Shaping a nanobody against the PH domain of a sterol glucosyltransferase

How can one binder suit a surface where charged and greasy side chains lie side by side? Covering a hydrophobic patch is usually rewarding, but taking water from a nearby polar group is costly unless it receives a new partner. That is the problem on the PH domain of sterol 3-beta-glucosyltransferase from Leptosphaeria maculans, where the site spans a lysine- and arginine-bearing helix, neighbouring strands and adjoining loops. All structures and binding effects described here are computed, and none has been measured.

Target sequence: DVSKTGYLSKRGRSKHNRYWFILRGDVLAYYTNPAELYFPRNRINLQYAISAEVLEPKRKGDEETSFVVTTDERTYQFKADSVASAREWVKSIQKVIF

Starting nanobody: QVQLQESGGGLVQAGGSLRLSCAASGTTLSNAIMGWYRQAPGKQREWVAGIIIDDITYYADFVKGRFTISRDNAKNTVFLQMNSLKPEDTAVYYCNRPGLYRNRGYDPWGKGTQVTVSS

Computed backbone of the complex, before any changes:
């Protein structure tokens, strides 16, 4: 049961990469191309998620478009296209954590 | 230094009401997951209620509409209104912000506030 889809930029080792994300149940899967949904690039299992929160920007005046998801093993950072989108992603993921 | 302080507990007869408070310092609660938990003697700590962004709330089945979690972001405080209290609600009640620290396993727990419901 898909609860949310959309593009997000996910922080990798040296840069952010833009992927198509699908939140289905407690799994956040992502794809390089929304036309190829049979084999995701990877999955994030939210059953181990502890929190999701909008990040405060580092510079005065910057928008709160980034958010973080914390699991017991690592932290994932994402950037949405807007403040509203970031808040909606955080809300959707927080609902899964509950 | 982040601190969560529970208050508002006490002794009450069955059927009575209490309102617990969780005041935060050193952190903001406005878009965080916050939860109330309880622990009775000899039992494991169990989740009672949660609140997430936009004040969406969730409850354990055993509260059955008797408890209400809420948040006042201006006061940086989370509340638990407990109505129709039963003796089995007797426990120390804790608030917690899961994931506040990136340390393995858990956030620090406060001392809690004792709720005792007499029959």
């Amino acid at each position: 049961d898909v609860s949310k889809t959309g593009y997000l930029s996910k922080r990798g080792r040296s840069k952010h990469n833009r992927y198509w994300f699908i939140l289905r149940g407690d799994v956040l899967a992502y794809y390089t191309n929304p036309a190829e949904l049979y084999f995701p690039r990877n999955r994030i299992n939210l059953q181990y998620a502890i929190s999701a929160e909008v990040l405060e920007p580092k510079r005065k005046g910057d928008e709160e478009t980034s958010f973080v998801v914390t699991t017991d093993e690592r932290t994932y950072q994402f950037k949405a296209d807007s403040v509203a989108s970031a808040r909606e992603w955080v809300k959707s993921i927080q609902k899964v954590i509950f | 230094q982040v601190q969560l302080q529970e208050s508002g507990g006490g002794l009450v007869q069955a059927g009575g009401s209490l309102r617990l408070s969780c005041a935060a310092s050193g952190t903001t609660l406005s878009n965080a997951i916050m939860g109330w938990y309880r622990q009775a003697p000899g039992k494991q700590r169990e989740w009672v209620a949660g609140i997430i962004i936009d004040d969406i709330t969730y409850y354990a089945d055993f509260v059955k509409g008797r408890f209400t979690i809420s948040r006042d972001n201006a006061k940086n405080t989370v509340f638990l209104q407990m109505n129709s209290l039963k003796p089995e609600d007797t426990a120390v009640y804790y608030c917690n912000r899961p994931g506040l620290y990136r340390n393995r396993g858990y956030d620090p727990w406060g001392k809690g506030t004792q709720v005792t419901v007499s029959s």

Residues are numbered sequentially along each chain, without an antibody numbering scheme. Every substitution is in the nanobody, and each variant is compared with the template, the best design so far.

1. Q: What does Y58F, which removes a hydroxyl from CDR2, do to the design? A: The variant is expected to be a weaker binder, and the template stays. The tyrosine rests against target F98, whereas the phenylalanine variant has no reliably modelled binding arrangement. Since the ring is retained, the polar tip may matter, although no hydrogen bond is seen to explain why.

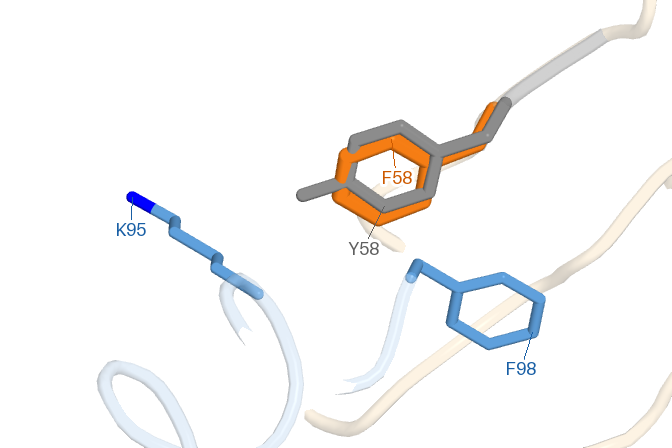
Y58F near target K95 and F98, with the old side chain in gray, the new one in orange and target residues in blue. Each close-up shows one of several predicted models, with close polar atoms joined by dashes; the text follows the consensus of the predictions, so the two can differ.

2. Q: How does R104S in CDR3 fare? A: It is predicted to be neutral and is not kept. Neither arginine nor serine holds a lasting contact with the target, so this charge appears dispensable. Binder R102 gains a hydrogen bond to the backbone of target T71, without apparent benefit.

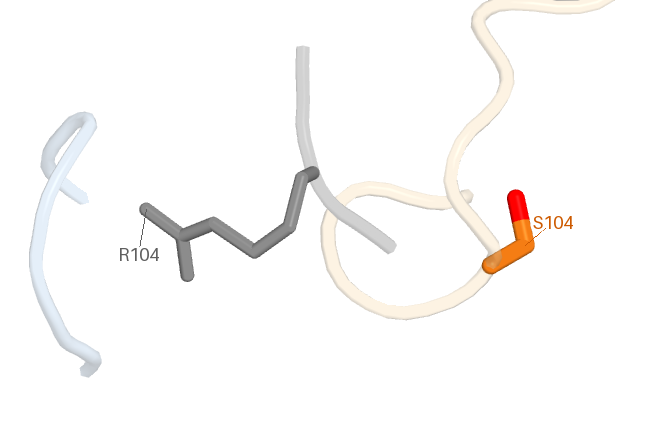
R104S, with the old binder laid onto the new pose and no target residue close enough to draw.

3. Q: What if the CDR2 tyrosine becomes lysine, Y58K? A: A stronger binder is expected, and this variant becomes the template. Lysine still lies against target F98 and adds a hydrogen bond to its backbone. The likely advantage is that its hydrocarbon stem supplies packing while its amine reaches a backbone oxygen. Elsewhere, binder R102 settles against target I50, and binder I33 loses contact with F98.

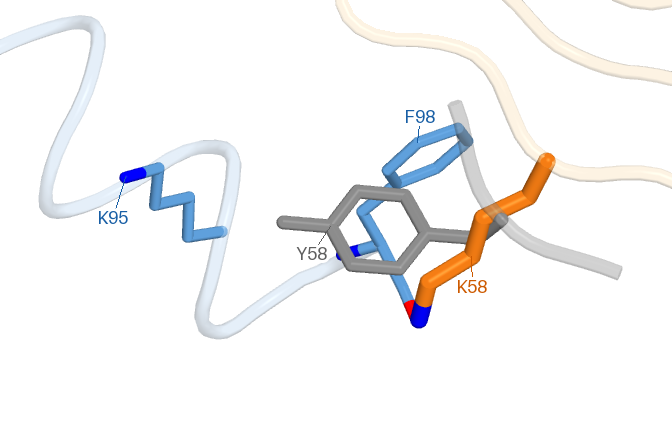
Y58K beside target K95 and F98.

4. Q: What follows from I53V, which trims one carbon from CDR2? A: The substitution is predicted to be deleterious and is dropped. Isoleucine lies across R87, K91 and Q94 of the target helix. Valine keeps the latter two and the backbone hydrogen bond to Q94, but no longer reaches R87, and binder D54 loses its salt bridge to that arginine. The extra carbon may help hold R87 where the aspartate can pair with it.

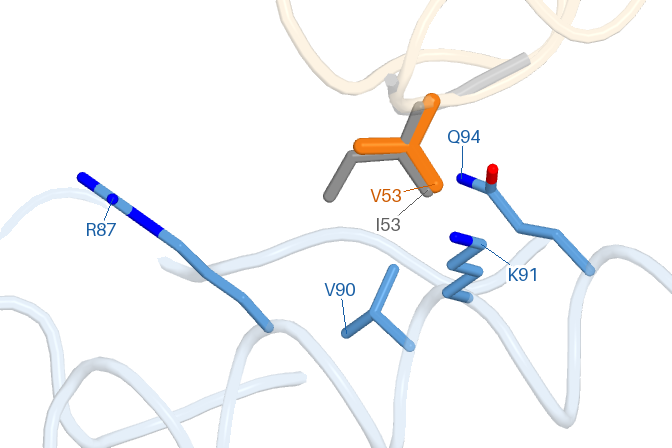
I53V with target R87, V90, K91 and Q94.

5. Q: What comes of R97Y at the base of CDR3? A: This variant is expected to be a stronger binder and takes over as the template. Arginine forms a salt bridge with E53 on a target strand, while tyrosine both hydrogen-bonds to that glutamate and packs against it. Binder R102 leaves target I50 to form its own salt bridge with E53, and binder Y101 now covers I50. The gain plausibly reflects this rearrangement, which gives the glutamate two partners.

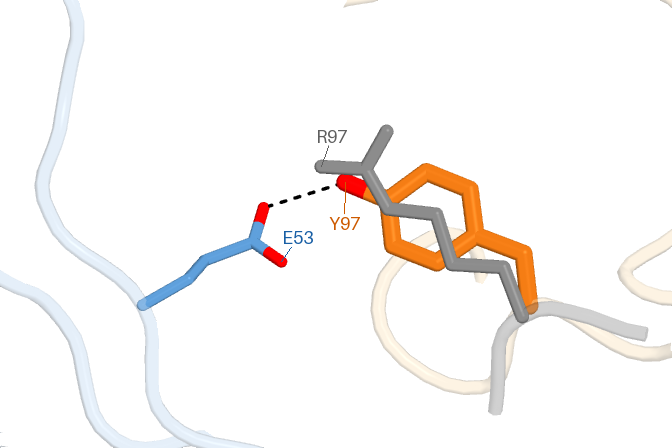
R97Y next to target E53.

6. Q: How does CDR1 respond to an acid, N31E? A: The prediction is a weaker binder, so asparagine stays. In the template it touches target V54 and hydrogen-bonds to that residue's backbone. Glutamate gives up both contacts, keeping the backbone bond to target Q94. It gains packing and a salt bridge with target R87 but comes close to the like charge of target E64. The new ion pair apparently cannot repay that repulsion and the lost hydrogen-bond donor.

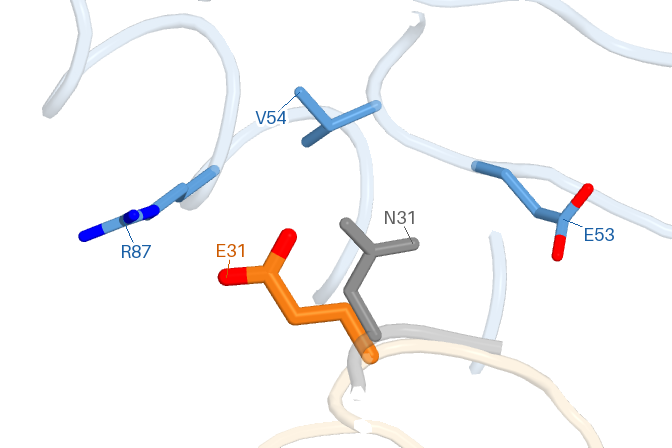
N31E among target E53, V54 and R87.

7. Q: Where does K58P, a proline in CDR2, leave the design? A: It is expected to be a much weaker binder and is set aside. Proline still touches target F98, and binder I33 and W47 join it there, but the hydrogen bond to the F98 backbone disappears. Extra packing seems a poor replacement for that bond, and proline may also strain the binder's backbone.

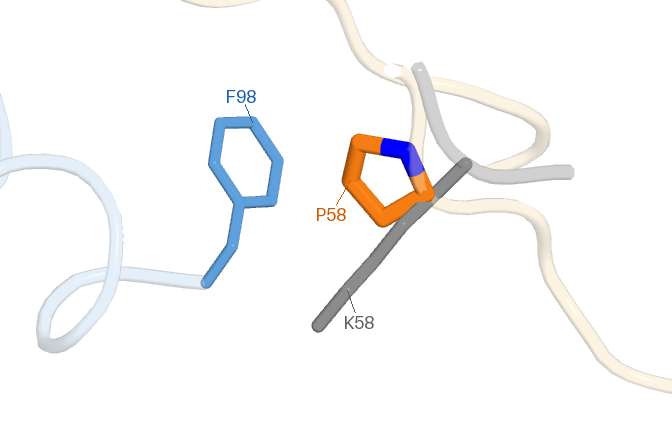
K58P beside target F98.

8. Q: What is the effect of threonine in CDR2, I53T? A: It is predicted to be strongly deleterious, and the template is unchanged. Where isoleucine packs along target R87, K91 and Q94, the variant yields no trustworthy pose from which to read contacts. Threonine is shaped like valine but carries a hydroxyl, so it probably adds unwelcome polarity to insufficient reach.

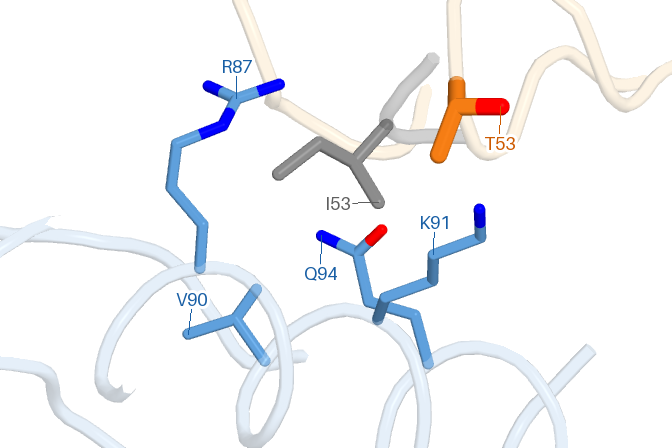
I53T laid onto the earlier design's pose, with target R87, V90, K91 and Q94.

9. Q: What happens with I51F at the start of CDR2? A: A much weaker binder is expected, and the substitution is rejected. Isoleucine only grazes target F98, and with phenylalanine the complex cannot be modelled with confidence. Losing so faint a contact hardly explains the result. This position commonly faces into a nanobody's core, so a bulky ring may disturb the loop's support.

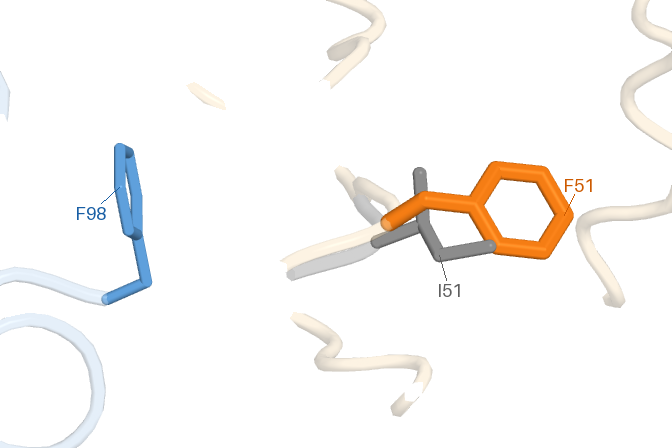
I51F near target F98.

10. Q: How does exchanging a CDR3 ring for an acid, Y101D, turn out? A: The predicted effect is neutral, and tyrosine is retained. It packs against target I50, whereas aspartate finds no steady partner. Covering I50 from this position therefore seems to contribute little.

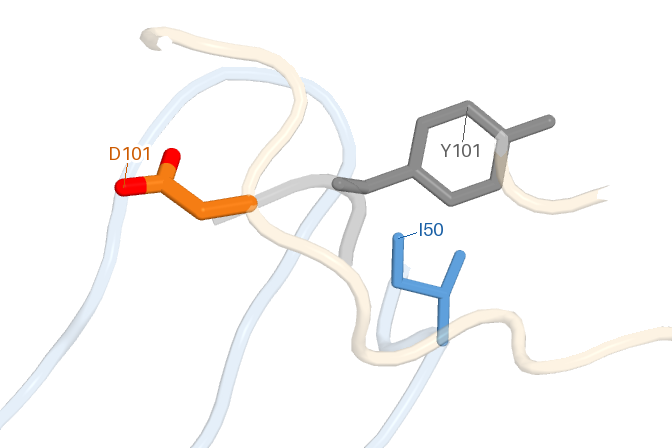
Y101D near target I50.

11. Q: What about a longer, flexible side chain in CDR2, I53M? A: The variant is expected to be a weaker binder and is not adopted. Methionine keeps the packing on target R87 and K91 and the backbone bond to Q94, but trades packing on Q94 for V90. Together with valine and threonine, this suggests that the helix prefers isoleucine's particular length and branched shape, beyond mere hydrophobicity.

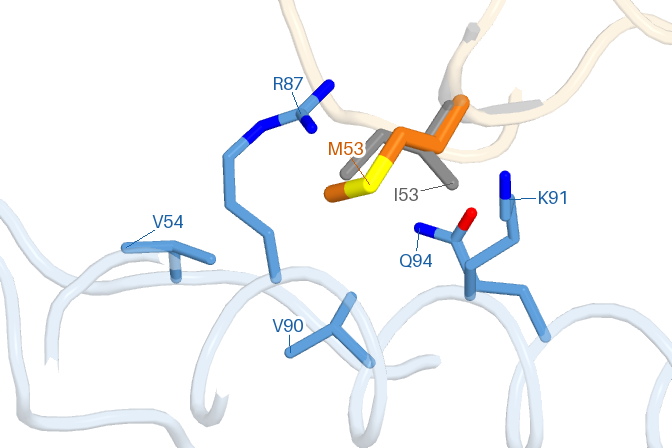
I53M with target V54, R87, V90, K91 and Q94.

12. Q: What does a further negative charge in CDR2, I56D, bring? A: It is predicted to be deleterious, so isoleucine remains. That residue brushes target K91, K95 and F98, while aspartate brushes only the last two and forms no salt bridge. Binder I52 also loses its packing on K95. Nearby lysines apparently do not make an acid useful unless it can pair with them.

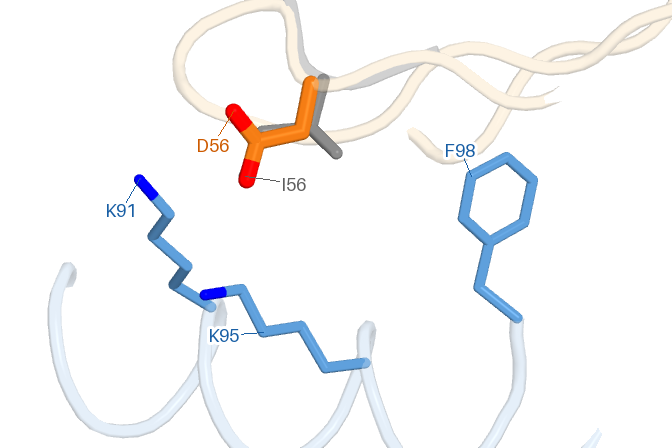
I56D near target K91, K95 and F98.

13. Q: How does methionine compare with lysine in CDR2, K58M? A: Expected binding is far weaker, and lysine stays. Methionine preserves the packing on target F98 but cannot donate the hydrogen bond to its backbone. Binder I33 gains contact with F98 and binder I56 with target K91, while binder D54 nears the like charge of target E88. Because methionine resembles lysine's stem, the amine is the likeliest missing ingredient, consistent with phenylalanine and proline also lacking a polar tip.

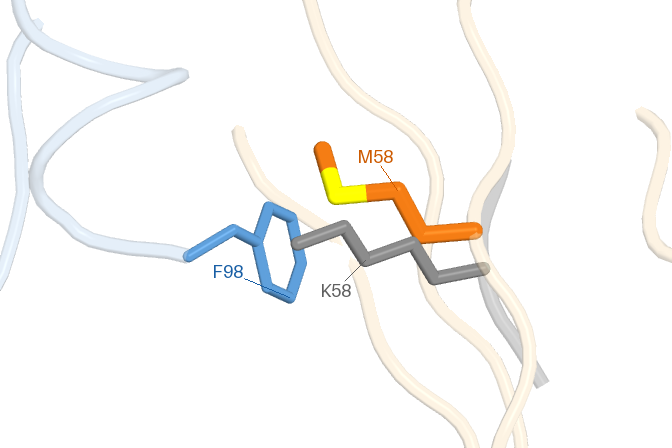
K58M beside target F98.

14. Q: What results from an aromatic residue in CDR1, T28Y? A: The substitution is predicted to be neutral and is not carried forward. Threonine hydrogen-bonds to E56 in a target loop, and tyrosine packs against it instead. The two interactions may be of similar, modest value.

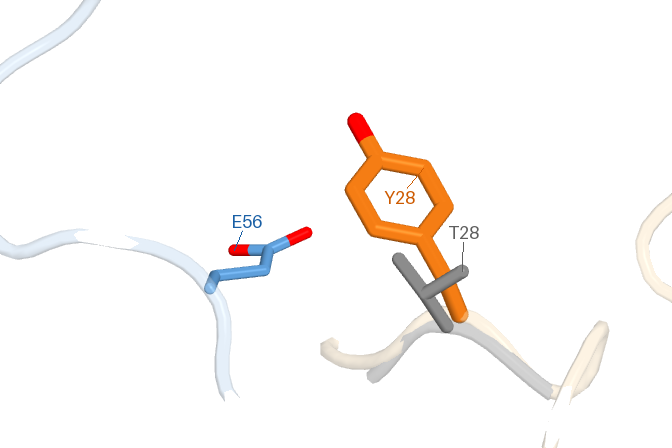
T28Y next to target E56.

15. Q: And a ring in place of a CDR2 threonine, T57F? A: This is expected to give a weaker binder, leaving the template as it is. Both side chains make only glancing contact with target F98, so the contacts do not explain the decline.

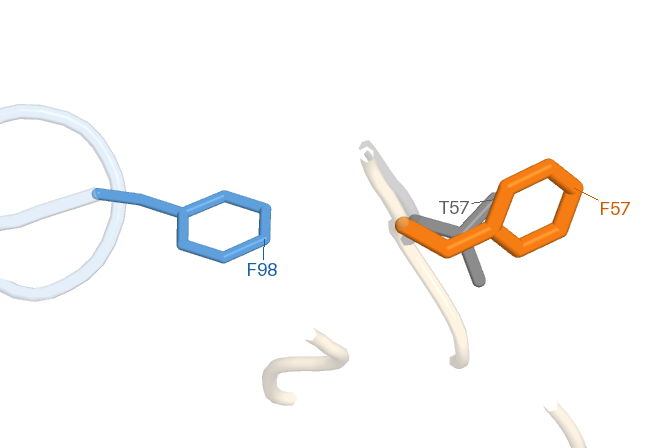
T57F near target F98.

16. Q: What does methionine do in CDR1, I33M? A: It is predicted to be beneficial, and the variant becomes the template. Isoleucine packs against target Q94 and I97. Methionine keeps both and also reaches target S51 and F98. Its longer, unbranched chain probably fills the space between helix and strand more completely, a fit it does not achieve at binder position 53.

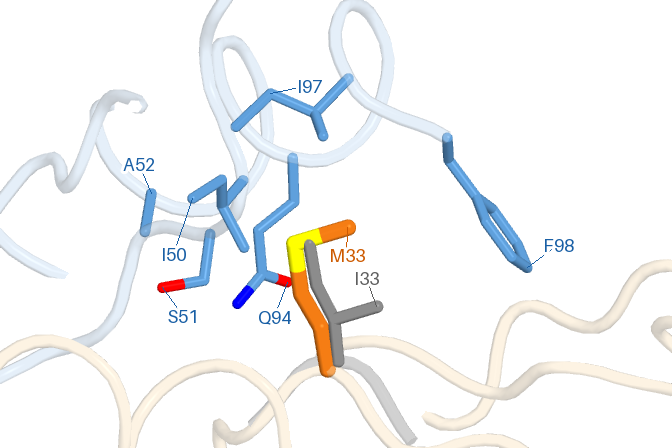
I33M among target I50, S51, A52, Q94, I97 and F98.

17. Q: What about an aliphatic residue in CDR1, T28I? A: No real change in binding is expected, so threonine stays. Its side-chain and backbone hydrogen bonds to target E56 give way to packing on the same residue. As with tyrosine, this suggests a tolerant position.

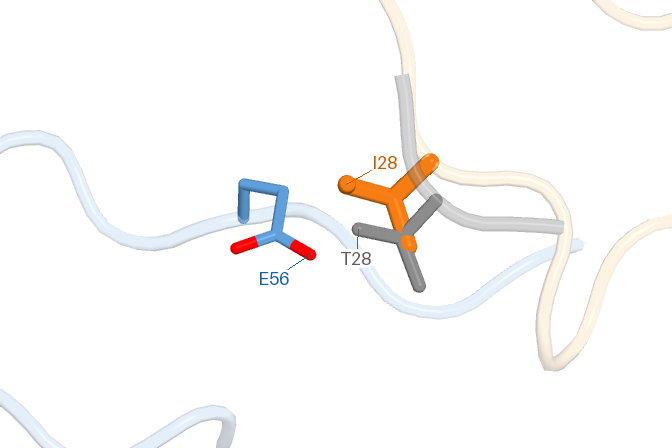
T28I next to target E56.

The best design overall carries Y58K, R97Y and I33M. It has a confidently modelled interface and is expected to be a much stronger binder than the starting nanobody.

Final nanobody: QVQLQESGGGLVQAGGSLRLSCAASGTTLSNAMMGWYRQAPGKQREWVAGIIIDDITKYADFVKGRFTISRDNAKNTVFLQMNSLKPEDTAVYYCNYPGLYRNRGYDPWGKGTQVTVSS

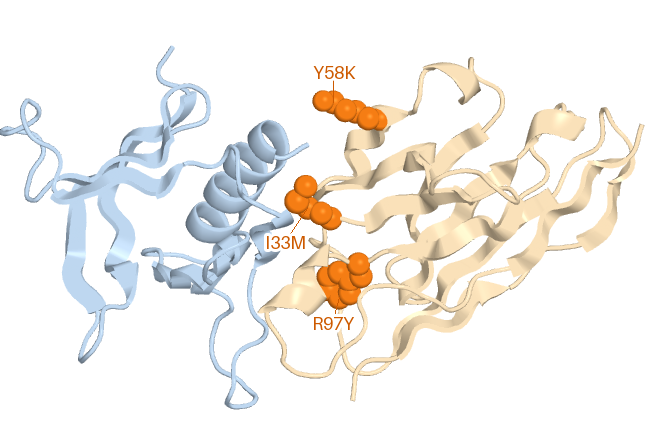
The whole final complex, with the target in pale blue, the binder in pale orange and the side chains that differ from the start as orange spheres.

What, then, does this target want? Along its helix, the predictions favor isoleucine at binder position 53, lying across target R87, K91 and Q94, with binder D54 pairing with the two basic residues. Around target F98 they favor packing from binder I52, a long hydrophobic methionine at 33, and a lysine at 58 that also bonds to the backbone. F98 ends the sequence modelled here, so that contact could differ in a longer protein. On the strand side, they favor tyrosine at binder 97, which shares target E53 with binder R102, and asparagine at 31 to meet the backbone of target V54.

The predictions argue against a side chain without a polar tip at binder 58, a shorter, polar or unbranched one at 53, acids at 31 and 56, and phenylalanine at 51 or 57. Binder positions 28, 101 and 104 tolerate the substitutions tried. Overall, the computed preference is for closely fitted packing that leaves the target's polar groups with suitable partners.